# Editing a nanobody against a polyketide cyclase family protein

The target is a polyketide cyclase/dehydrase/lipid transport protein from Actinomycetota.

Target sequence: MERLSYIDEHAREVDANRDRAWKAVCRVAGTDPANPSGAMTGFAVESAEEPSRLALHGRHWFSRYQLIFELDEHGPGRTTVRAITRAEFPGPHGKVYRALVIGTGGHVLVVRWMLRKIAAAA

Starting nanobody, numbered sequentially: QLQLVESGGGLVQAGGSLRLSCTASGSTFITGWFRQGPGKEREFVAYISSINGTTYYADSVKGRFTISRDNAKNTLYLQMNSLKSEDTAVYYCAALKTPNLFGLDVWGKGTRVTVSS

Predicted starting complex, target first:
């Protein structure tokens, strides 16, 4: 399998066990791994290892993206949710687009917003 | 809810010119044009950043097409000169509302351009 380049990862502690955190991740991502055709617009479920790992993929303009949520339970009622981003930015127009999206910090804000929503939903 | 409305498509002879417009109902971060020819996949044409005016063009249109923006009217333009039959396509306006990777973009319904020989 071709592997998209690593972009970043962000993590947040969630005051819930891993099963509840998993359900919150799926709710916020707008996806049901058992019924992948219902995935959020722009993303499809690539793989799901409930309750520990959800990999989503998609294409946006001329860039392919992968968004991976990994869940690690660290004690009763505490789970770390990590959001890992990989992507490609082909050609010179893709490199400028990357600077506009990643270099400005916009991507970080969106990912952290998603993690905040997950923590609230768990 | 951001909406994009294209206009200006039509029939034009090879070598001619046409100007497309796209009006946005709200603010945008990056706007651009894509096109889909008969039996082809949608392809990138050009984009412009709302912040600093940075533009980029696909190689197939560079030198012939010019993208521009009127911020006061929230309107994006594509000036198409020296048109060729291979420019025949449905042209779509697209915009990013925010700088993100995850497919949270907006598309217009498209406007058809036909270039006759």
């Amino acid at each position: 399998m071709e592997r998209l380049s690593y972009i970043d990862e962000h993590a947040r502690e969630v005051d819930a066990n891993r099963d509840r955190a998993w359900k919150a991740v799926c709710r916020v991502a707008g996806t049901d791994p058992a019924n992948p055709s219902g995935a959020m617009t722009g993303f499809a479920v690539e793989s799901a290892e409930e309750p520990s790992r959800l990999a989503l993929h998609g294409r946006h303009w001329f860039s392919r993206y992968q968004l991976i949520f990994e869940l690690d339970e660290h004690g009763p009622g505490r789970t770390t949710v990590r959001a890992i981003t990989r992507a490609e930015f082909p050609g010179p127009h893709g490199k400028v687009y990357r600077a506009l999206v990643i270099g400005t910090g916009g991507h970080v804000l969106v990912v952290r917003w998603m993690l905040r929503k997950i923590a609230a939903a768990a | 809810q951001l909406q994009l409305v294209e206009s200006g498509g039509g029939l034009v002879q090879a070598g001619g010119s046409l100007r497309l417009s796209c009006t946005a109902s709200g603010s945008t971060f990056i706007t651009g044009w894509f096109r889909q020819g008969p039996g082809k996949e949608r392809e990138f044409v050009a984009y412009i950043s709302s912040i600093n005016g940075t533009t980029y063009y696909a190689d197939s249109v560079k030198g012939r097409f010019t993208i521009s923006r009127d911020n006061a009217k929230n309107t994006l333009y594509l000036q198409m000169n020296s048109l060729k039959s291979e420019d025949t396509a449905v042209y779509y306006c697209a915009a990013l509302k925010t700088p993100n990777l995850f497919g949270l973009d907006v598309w217009g319904k498209g406007t058809r351009v036909t270039v006759s020989s």

Every structure and binding outcome here is computed rather than measured.

## The CDR3 loop and its surroundings

Trial 1 changes binder asparagine 100 to serine and leucine 101 to proline. Scoring places predicted binding above the starting design, so the pair becomes the baseline. Ser100 keeps contact with target Val110 and adds hydrogen bonds to target Tyr97 and His107. Pro101 nestles against target Ala87, Phe89, Ile102 and His107, its backbone hydrogen-bonding to target His60 and Ser63. Proline may stiffen the loop favorably, though neither edit is isolated.

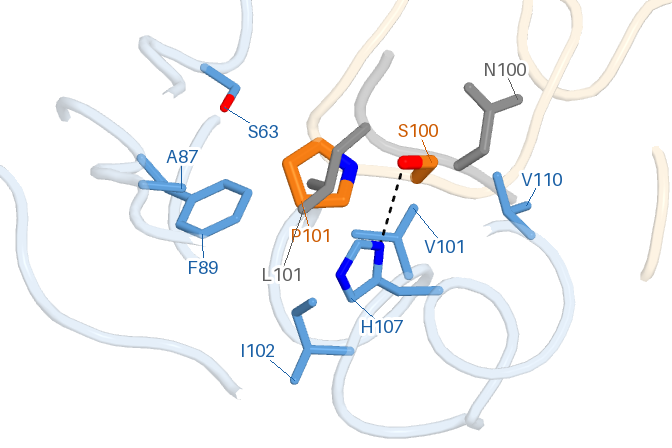
Leucine 101 to proline and asparagine 100 to serine (old gray, new orange), with target Phe89, His107 and Val110 in blue. These views use one predicted model apiece and draw its polar contacts as dashes; the text counts only contacts that most of the models share.

Trial 2 changes asparagine 52 to serine, leucine 96 to phenylalanine and leucine 104 to serine. The modelled binder appears to outbind the baseline, and all three carry forward. Binder Phe96 lies against target His60, Trp61 and Phe62, an aromatic patch that plausibly suits a ring. Both serines only graze the target, and individual contributions are unresolved.

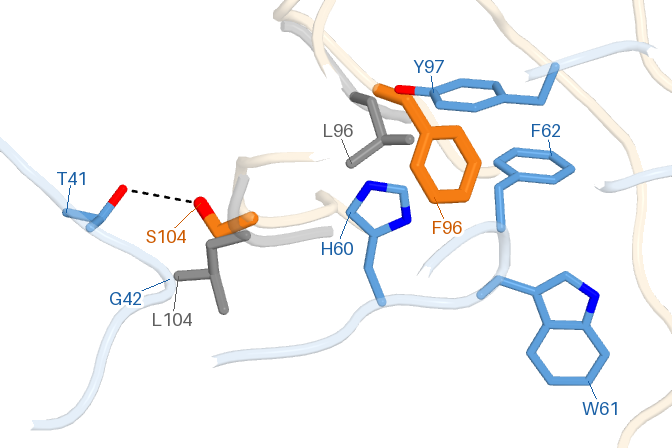
Leucine 96 to phenylalanine and leucine 104 to serine, with target Thr41, His60, Trp61 and Phe62.

Trial 3 changes proline 99 to leucine and serine 100 to phenylalanine. Predicted engagement is far worse than the baseline's, with no reliable placement. The edits remove a rigid ring beside target Gly106 and a hydroxyl bonded to target His107; either loss could matter.

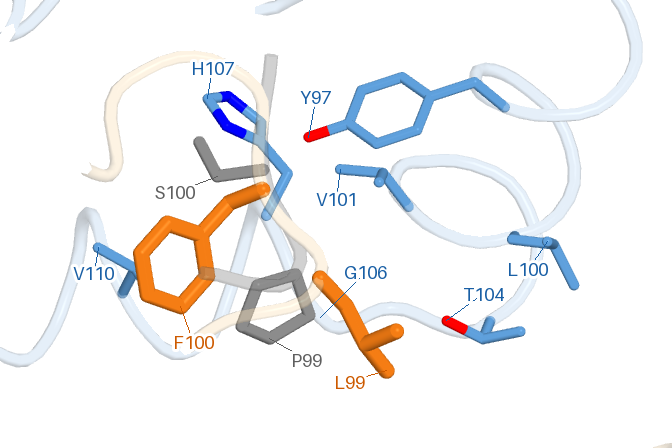
Proline 99 to leucine and serine 100 to phenylalanine, with target Gly106 and His107.

Trial 4 checks phenylalanine 96 to proline, proline 99 to phenylalanine, serine 100 to valine and phenylalanine 102 to valine. In silico, this looks like a large downgrade. Four contacting residues change together and the complex is uncertain, so the cause cannot be singled out.

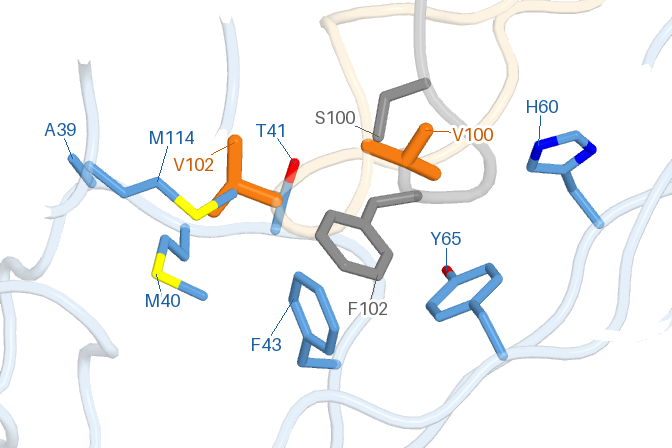
Phenylalanine 102 and serine 100, each to valine, overlaid on the earlier pose with target Phe43 and Tyr65.

Trial 5 concerns phenylalanine 29 to arginine, serine 49 to alanine, phenylalanine 96 to methionine and serine 104 to arginine: predicted binding is far looser. Binder Phe29 covers target Leu100 and Val101, whereas arginine finds no lasting partner, and binder Ala49 only brushes target Leu100. Binder Met96 and Arg104 both make contact. Offering a charge to a hydrophobic patch is one plausible cost.

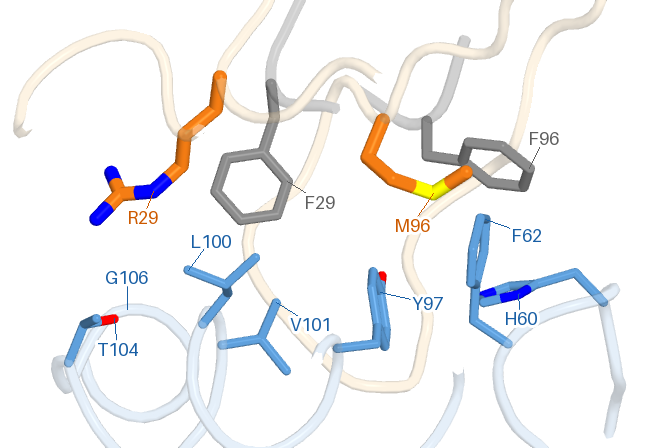
Phenylalanine 96 to methionine and phenylalanine 29 to arginine, with target Phe62, Leu100 and Val101.

Trial 6 changes phenylalanine 96 to glycine, proline 101 to leucine and serine 104 to isoleucine. Scoring puts predicted binding far below the baseline, without a dependable pose. Losing the ring against target His60 and Phe62 while making the loop more flexible may be responsible.

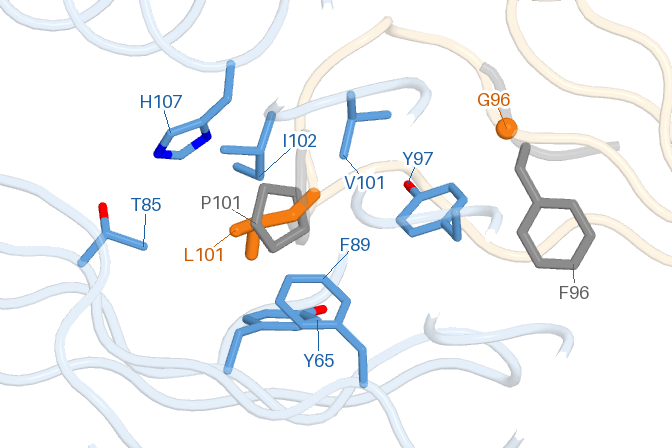
Proline 101 to leucine and phenylalanine 96 to glycine, with target Tyr65, Phe89 and Tyr97.

Trial 7 changes glycine 103 to alanine. The binder is predicted to outbind the baseline, and the edit stays. Ala103 retains the backbone hydrogen bond to target Tyr65 and adds packing against that residue and target His60, although some contacts elsewhere lapse. A small side chain may fill space and steady the loop where glycine cannot.

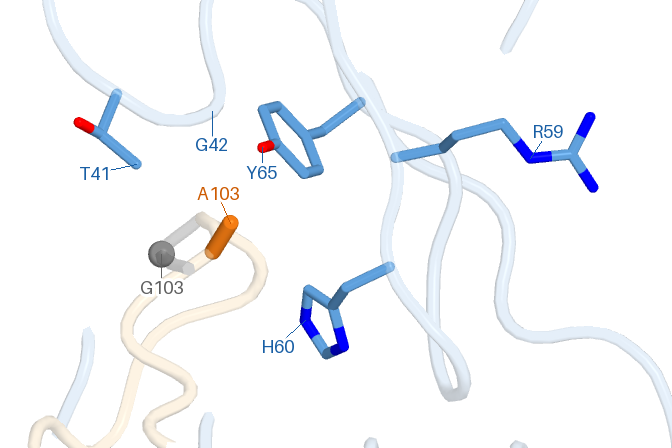
Glycine 103 to alanine, with target His60 and Tyr65.

## The surface around target Phe43 and Tyr65

Trial 8 changes serine 49 to aspartate, serine 52 to methionine and phenylalanine 102 to leucine. Modelled engagement is far worse, and the binder's position is unresolved. A charge beside target Leu100 could hurt, as could losing the ring that meets target Phe43 and Tyr65.

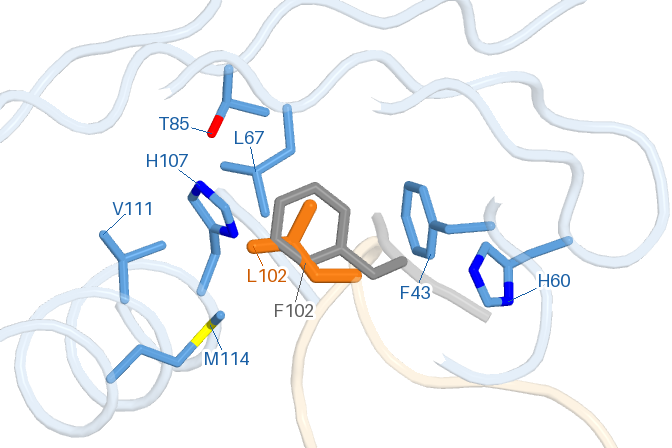
Phenylalanine 102 to leucine, with target Phe43, Leu67 and His107.

Trial 9 checks phenylalanine 102 to threonine alone. The computed result is a large downgrade. Threonine still touches target Phe43 and Tyr65 but no longer reaches target Leu67, Thr85 or His107. Neighboring binder Ala103 also loses its hydrogen bond. This pocket seems to need more hydrophobic bulk than threonine supplies.

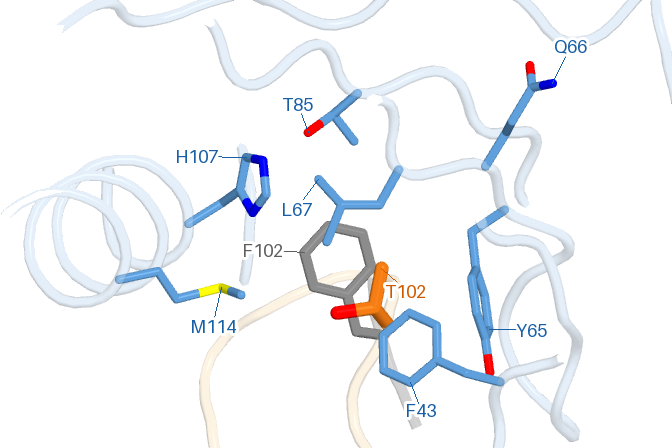
Phenylalanine 102 to threonine, with target Phe43, Tyr65 and Leu67.

Trial 10 concerns serine 52 to asparagine, phenylalanine 96 to glycine, proline 101 to phenylalanine and phenylalanine 102 to serine: expected binding is far looser. No trustworthy complex emerges. Removing two contacting aromatic rings and a proline probably costs both packing and loop shape.

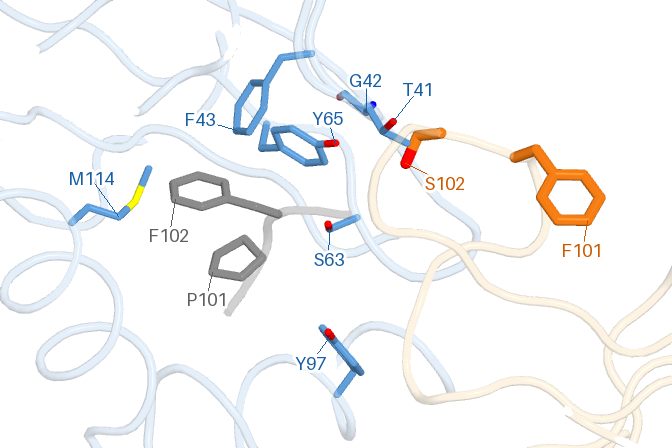
Proline 101 to phenylalanine and phenylalanine 102 to serine, overlaid on the earlier pose with target Phe43 and Tyr65.

Trial 11 changes alanine 103 and aspartate 105, each to serine. Predicted binding scores about level with the baseline, which stands. Binder position 105 barely reaches target His60 either way. Binder Ser103 loses alanine's packing and hydrogen bond, but gains elsewhere, including binder Phe96 against target Trp61, may compensate.

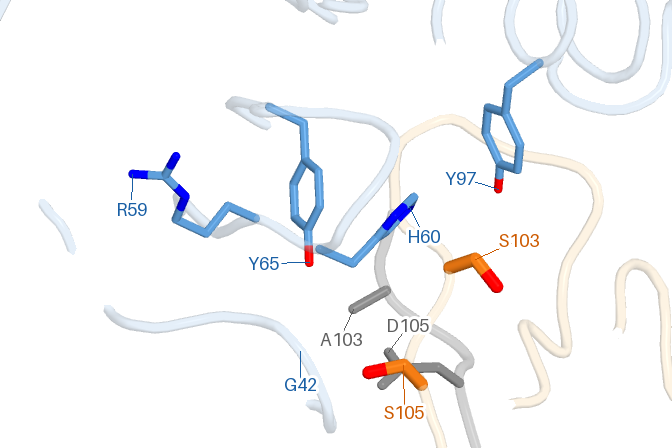
Alanine 103 and aspartate 105, each to serine, with target His60 and Tyr65.

Trial 12 changes proline 99 to tyrosine, serine 100 to isoleucine and phenylalanine 102 to isoleucine. The modelled binder appears to underperform the baseline badly, with no convincing placement. All three replaced residues contact target His107, so the fit around it may be disrupted.

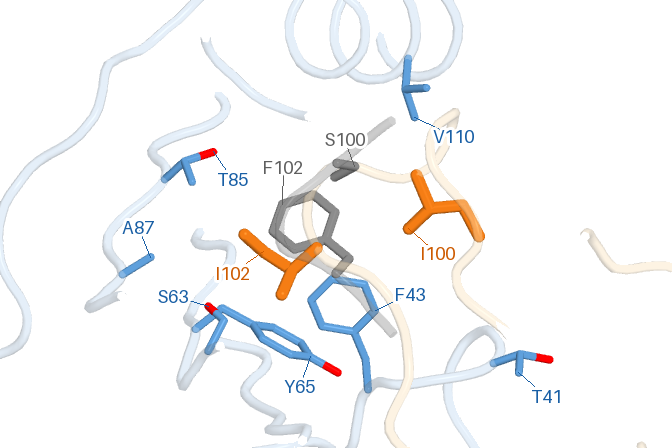
Phenylalanine 102 and serine 100, each to isoleucine, with target Phe43, Tyr65 and Val110.

## The helix around target Tyr97 and Leu100

Trial 13 changes isoleucine 30 to leucine and threonine 98 to isoleucine. The target is predicted to be better engaged, and both edits join the baseline. Binder Leu30 keeps target Tyr97 but releases target Leu100. Binder Ile98 rests on target Val110, which threonine only skims. That hydrophobic match may help, though the edits are not tested separately.

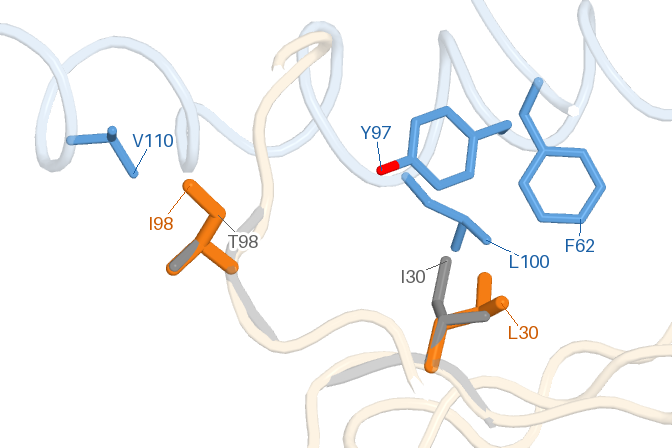
Isoleucine 30 to leucine and threonine 98 to isoleucine, with target Tyr97, Leu100 and Val110.

Trial 14 checks threonine 54 to isoleucine. In silico it looks like a wash, and the baseline keeps threonine. Both side chains lean on target Leu100, and the greasier one gains no new partner.

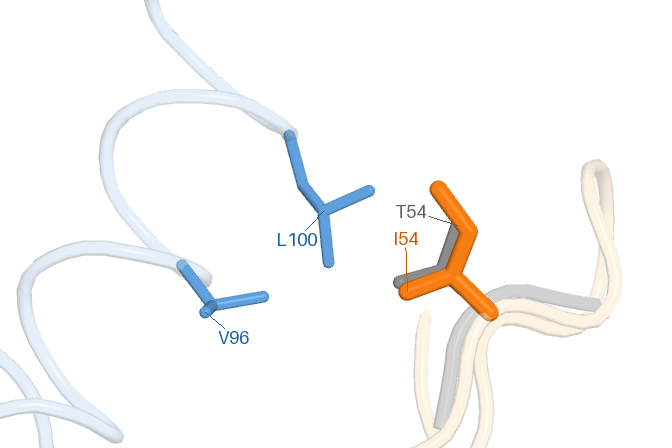
Threonine 54 to isoleucine, with target Val96 and Leu100.

Trial 15 concerns tyrosine 47 to proline: predicted binding is far looser. Binder Tyr47 fits against target Phe62, His93 and Val96 and hydrogen-bonds to the target backbone at His93 and Tyr97. Proline, lacking both reach and a hydroxyl, merely brushes target Phe62 and may also distort the binder's strand.

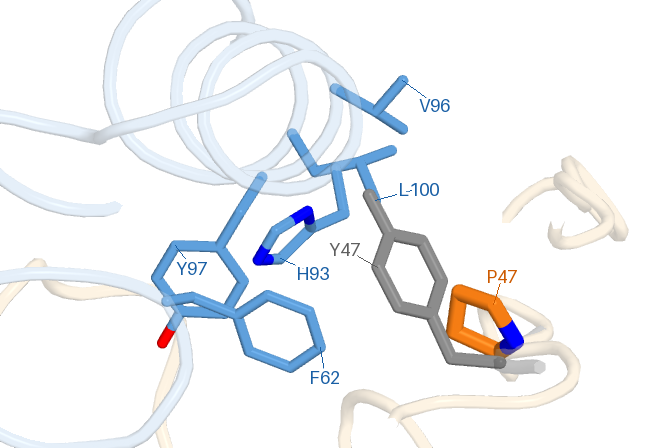
Tyrosine 47 to proline, with target Phe62, His93 and Tyr97.

Trial 16 changes threonine 31 to methionine, serine 50 to valine, isoleucine 51 to serine and threonine 54 to isoleucine. Scoring places predicted binding above the baseline, and all four carry forward. The first three positions make no stable target contact before or after, and binder Ile54, still on target Leu100, is about neutral alone. The contacts do not explain the gain.

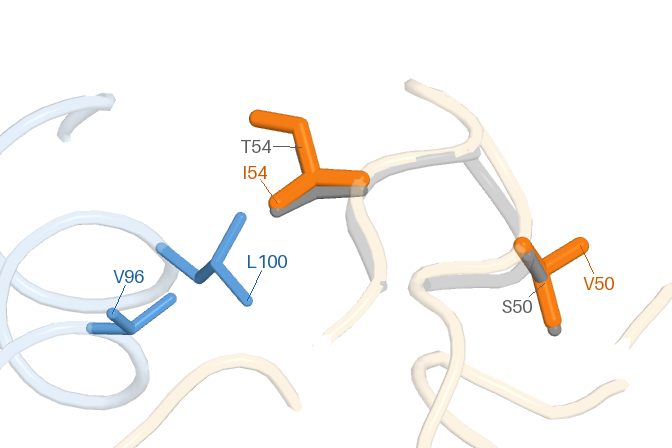
Threonine 54 to isoleucine and serine 50 to valine, with target Val96 and Leu100.

## CDR3 beside target His60 and His107

Trial 17 changes serine 52 to leucine, isoleucine 54 to phenylalanine, proline 99 to phenylalanine and alanine 103 to threonine. The modelled binder appears to fall far short of the baseline. Binder Phe54 moves to target Val96, and binder Phe99 trades target Val110 for Leu100 and Val101. Binder positions 101 and 103 lose backbone hydrogen bonds to target Ser63 and Tyr65, respectively, suggesting that added bulk shifts the loop.

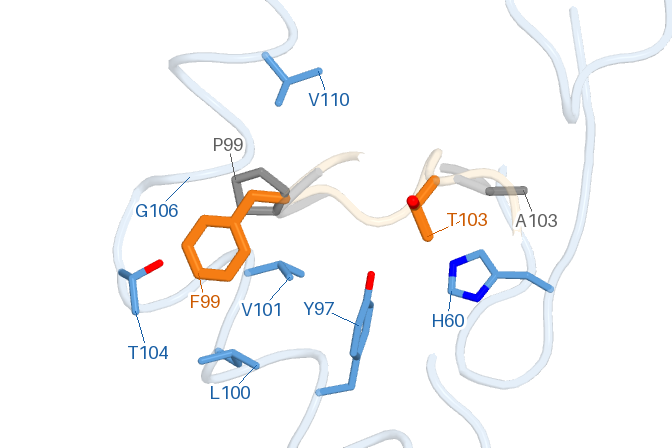
Proline 99 to phenylalanine and alanine 103 to threonine, with target His60, Leu100 and Val110.

Trial 18 returns proline 101 to leucine. Predicted engagement is far worse than the baseline's. Leucine keeps proline's contacts and adds target Tyr65 and Thr85. However, binder Pro99 loses its backbone hydrogen bond to target His107, and binder Ile54 and Ile98 lose their packing. Proline's value probably lies in shaping the loop.

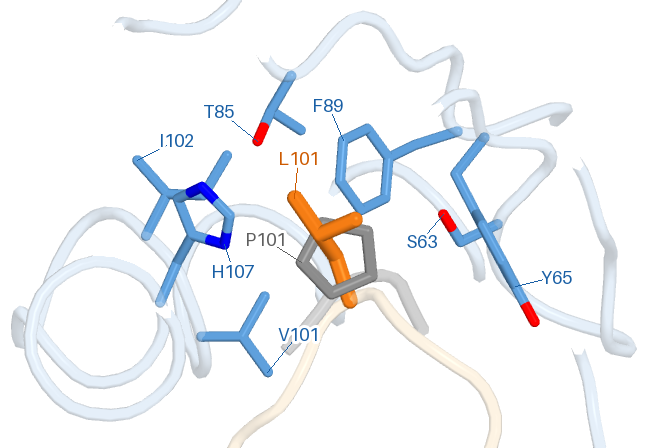
Proline 101 to leucine, with target Tyr65, Thr85 and His107.

## The whole interface

The best design comes from trial 16, with a confidently modelled interface and far better predicted binding than the start.

Final sequence: QLQLVESGGGLVQAGGSLRLSCTASGSTFLMGWFRQGPGKEREFVAYISVSSGITYYADSVKGRFTISRDNAKNTLYLQMNSLKSEDTAVYYCAAFKIPSPFASDVWGKGTRVTVSS

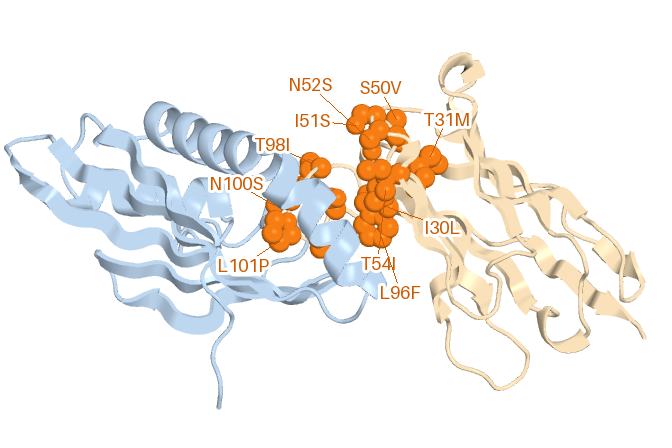
The final complex, target pale blue and binder pale orange, with side chains changed from the start as orange spheres.

The predictions favor a firmly shaped CDR3 that combines hydrogen bonds with hydrophobic packing. Single edits give the clearest support for four binder residues: rigid Pro101, bulky Phe102 in the pocket at target Phe43 and Leu67, small Ala103 beside target Tyr65, and Tyr47 with its ring and hydroxyl against the target helix.

Grouped edits suggest, less firmly, keeping binder Pro99 and a small polar Ser100 beside target His107, an aromatic binder Phe96 against target His60 and Phe62, and hydrophobic binder Phe29 and Ile98 on target Leu100 and Val110, respectively.

The predictions disfavor a small polar residue at binder position 102, proline at 47 and leucine at 101. More tentatively, they disfavor bulk at binder positions 99 and 100 and charges facing target Leu100. A side chain that touches more of the target can still lower predicted binding when its neighbors lose their hold.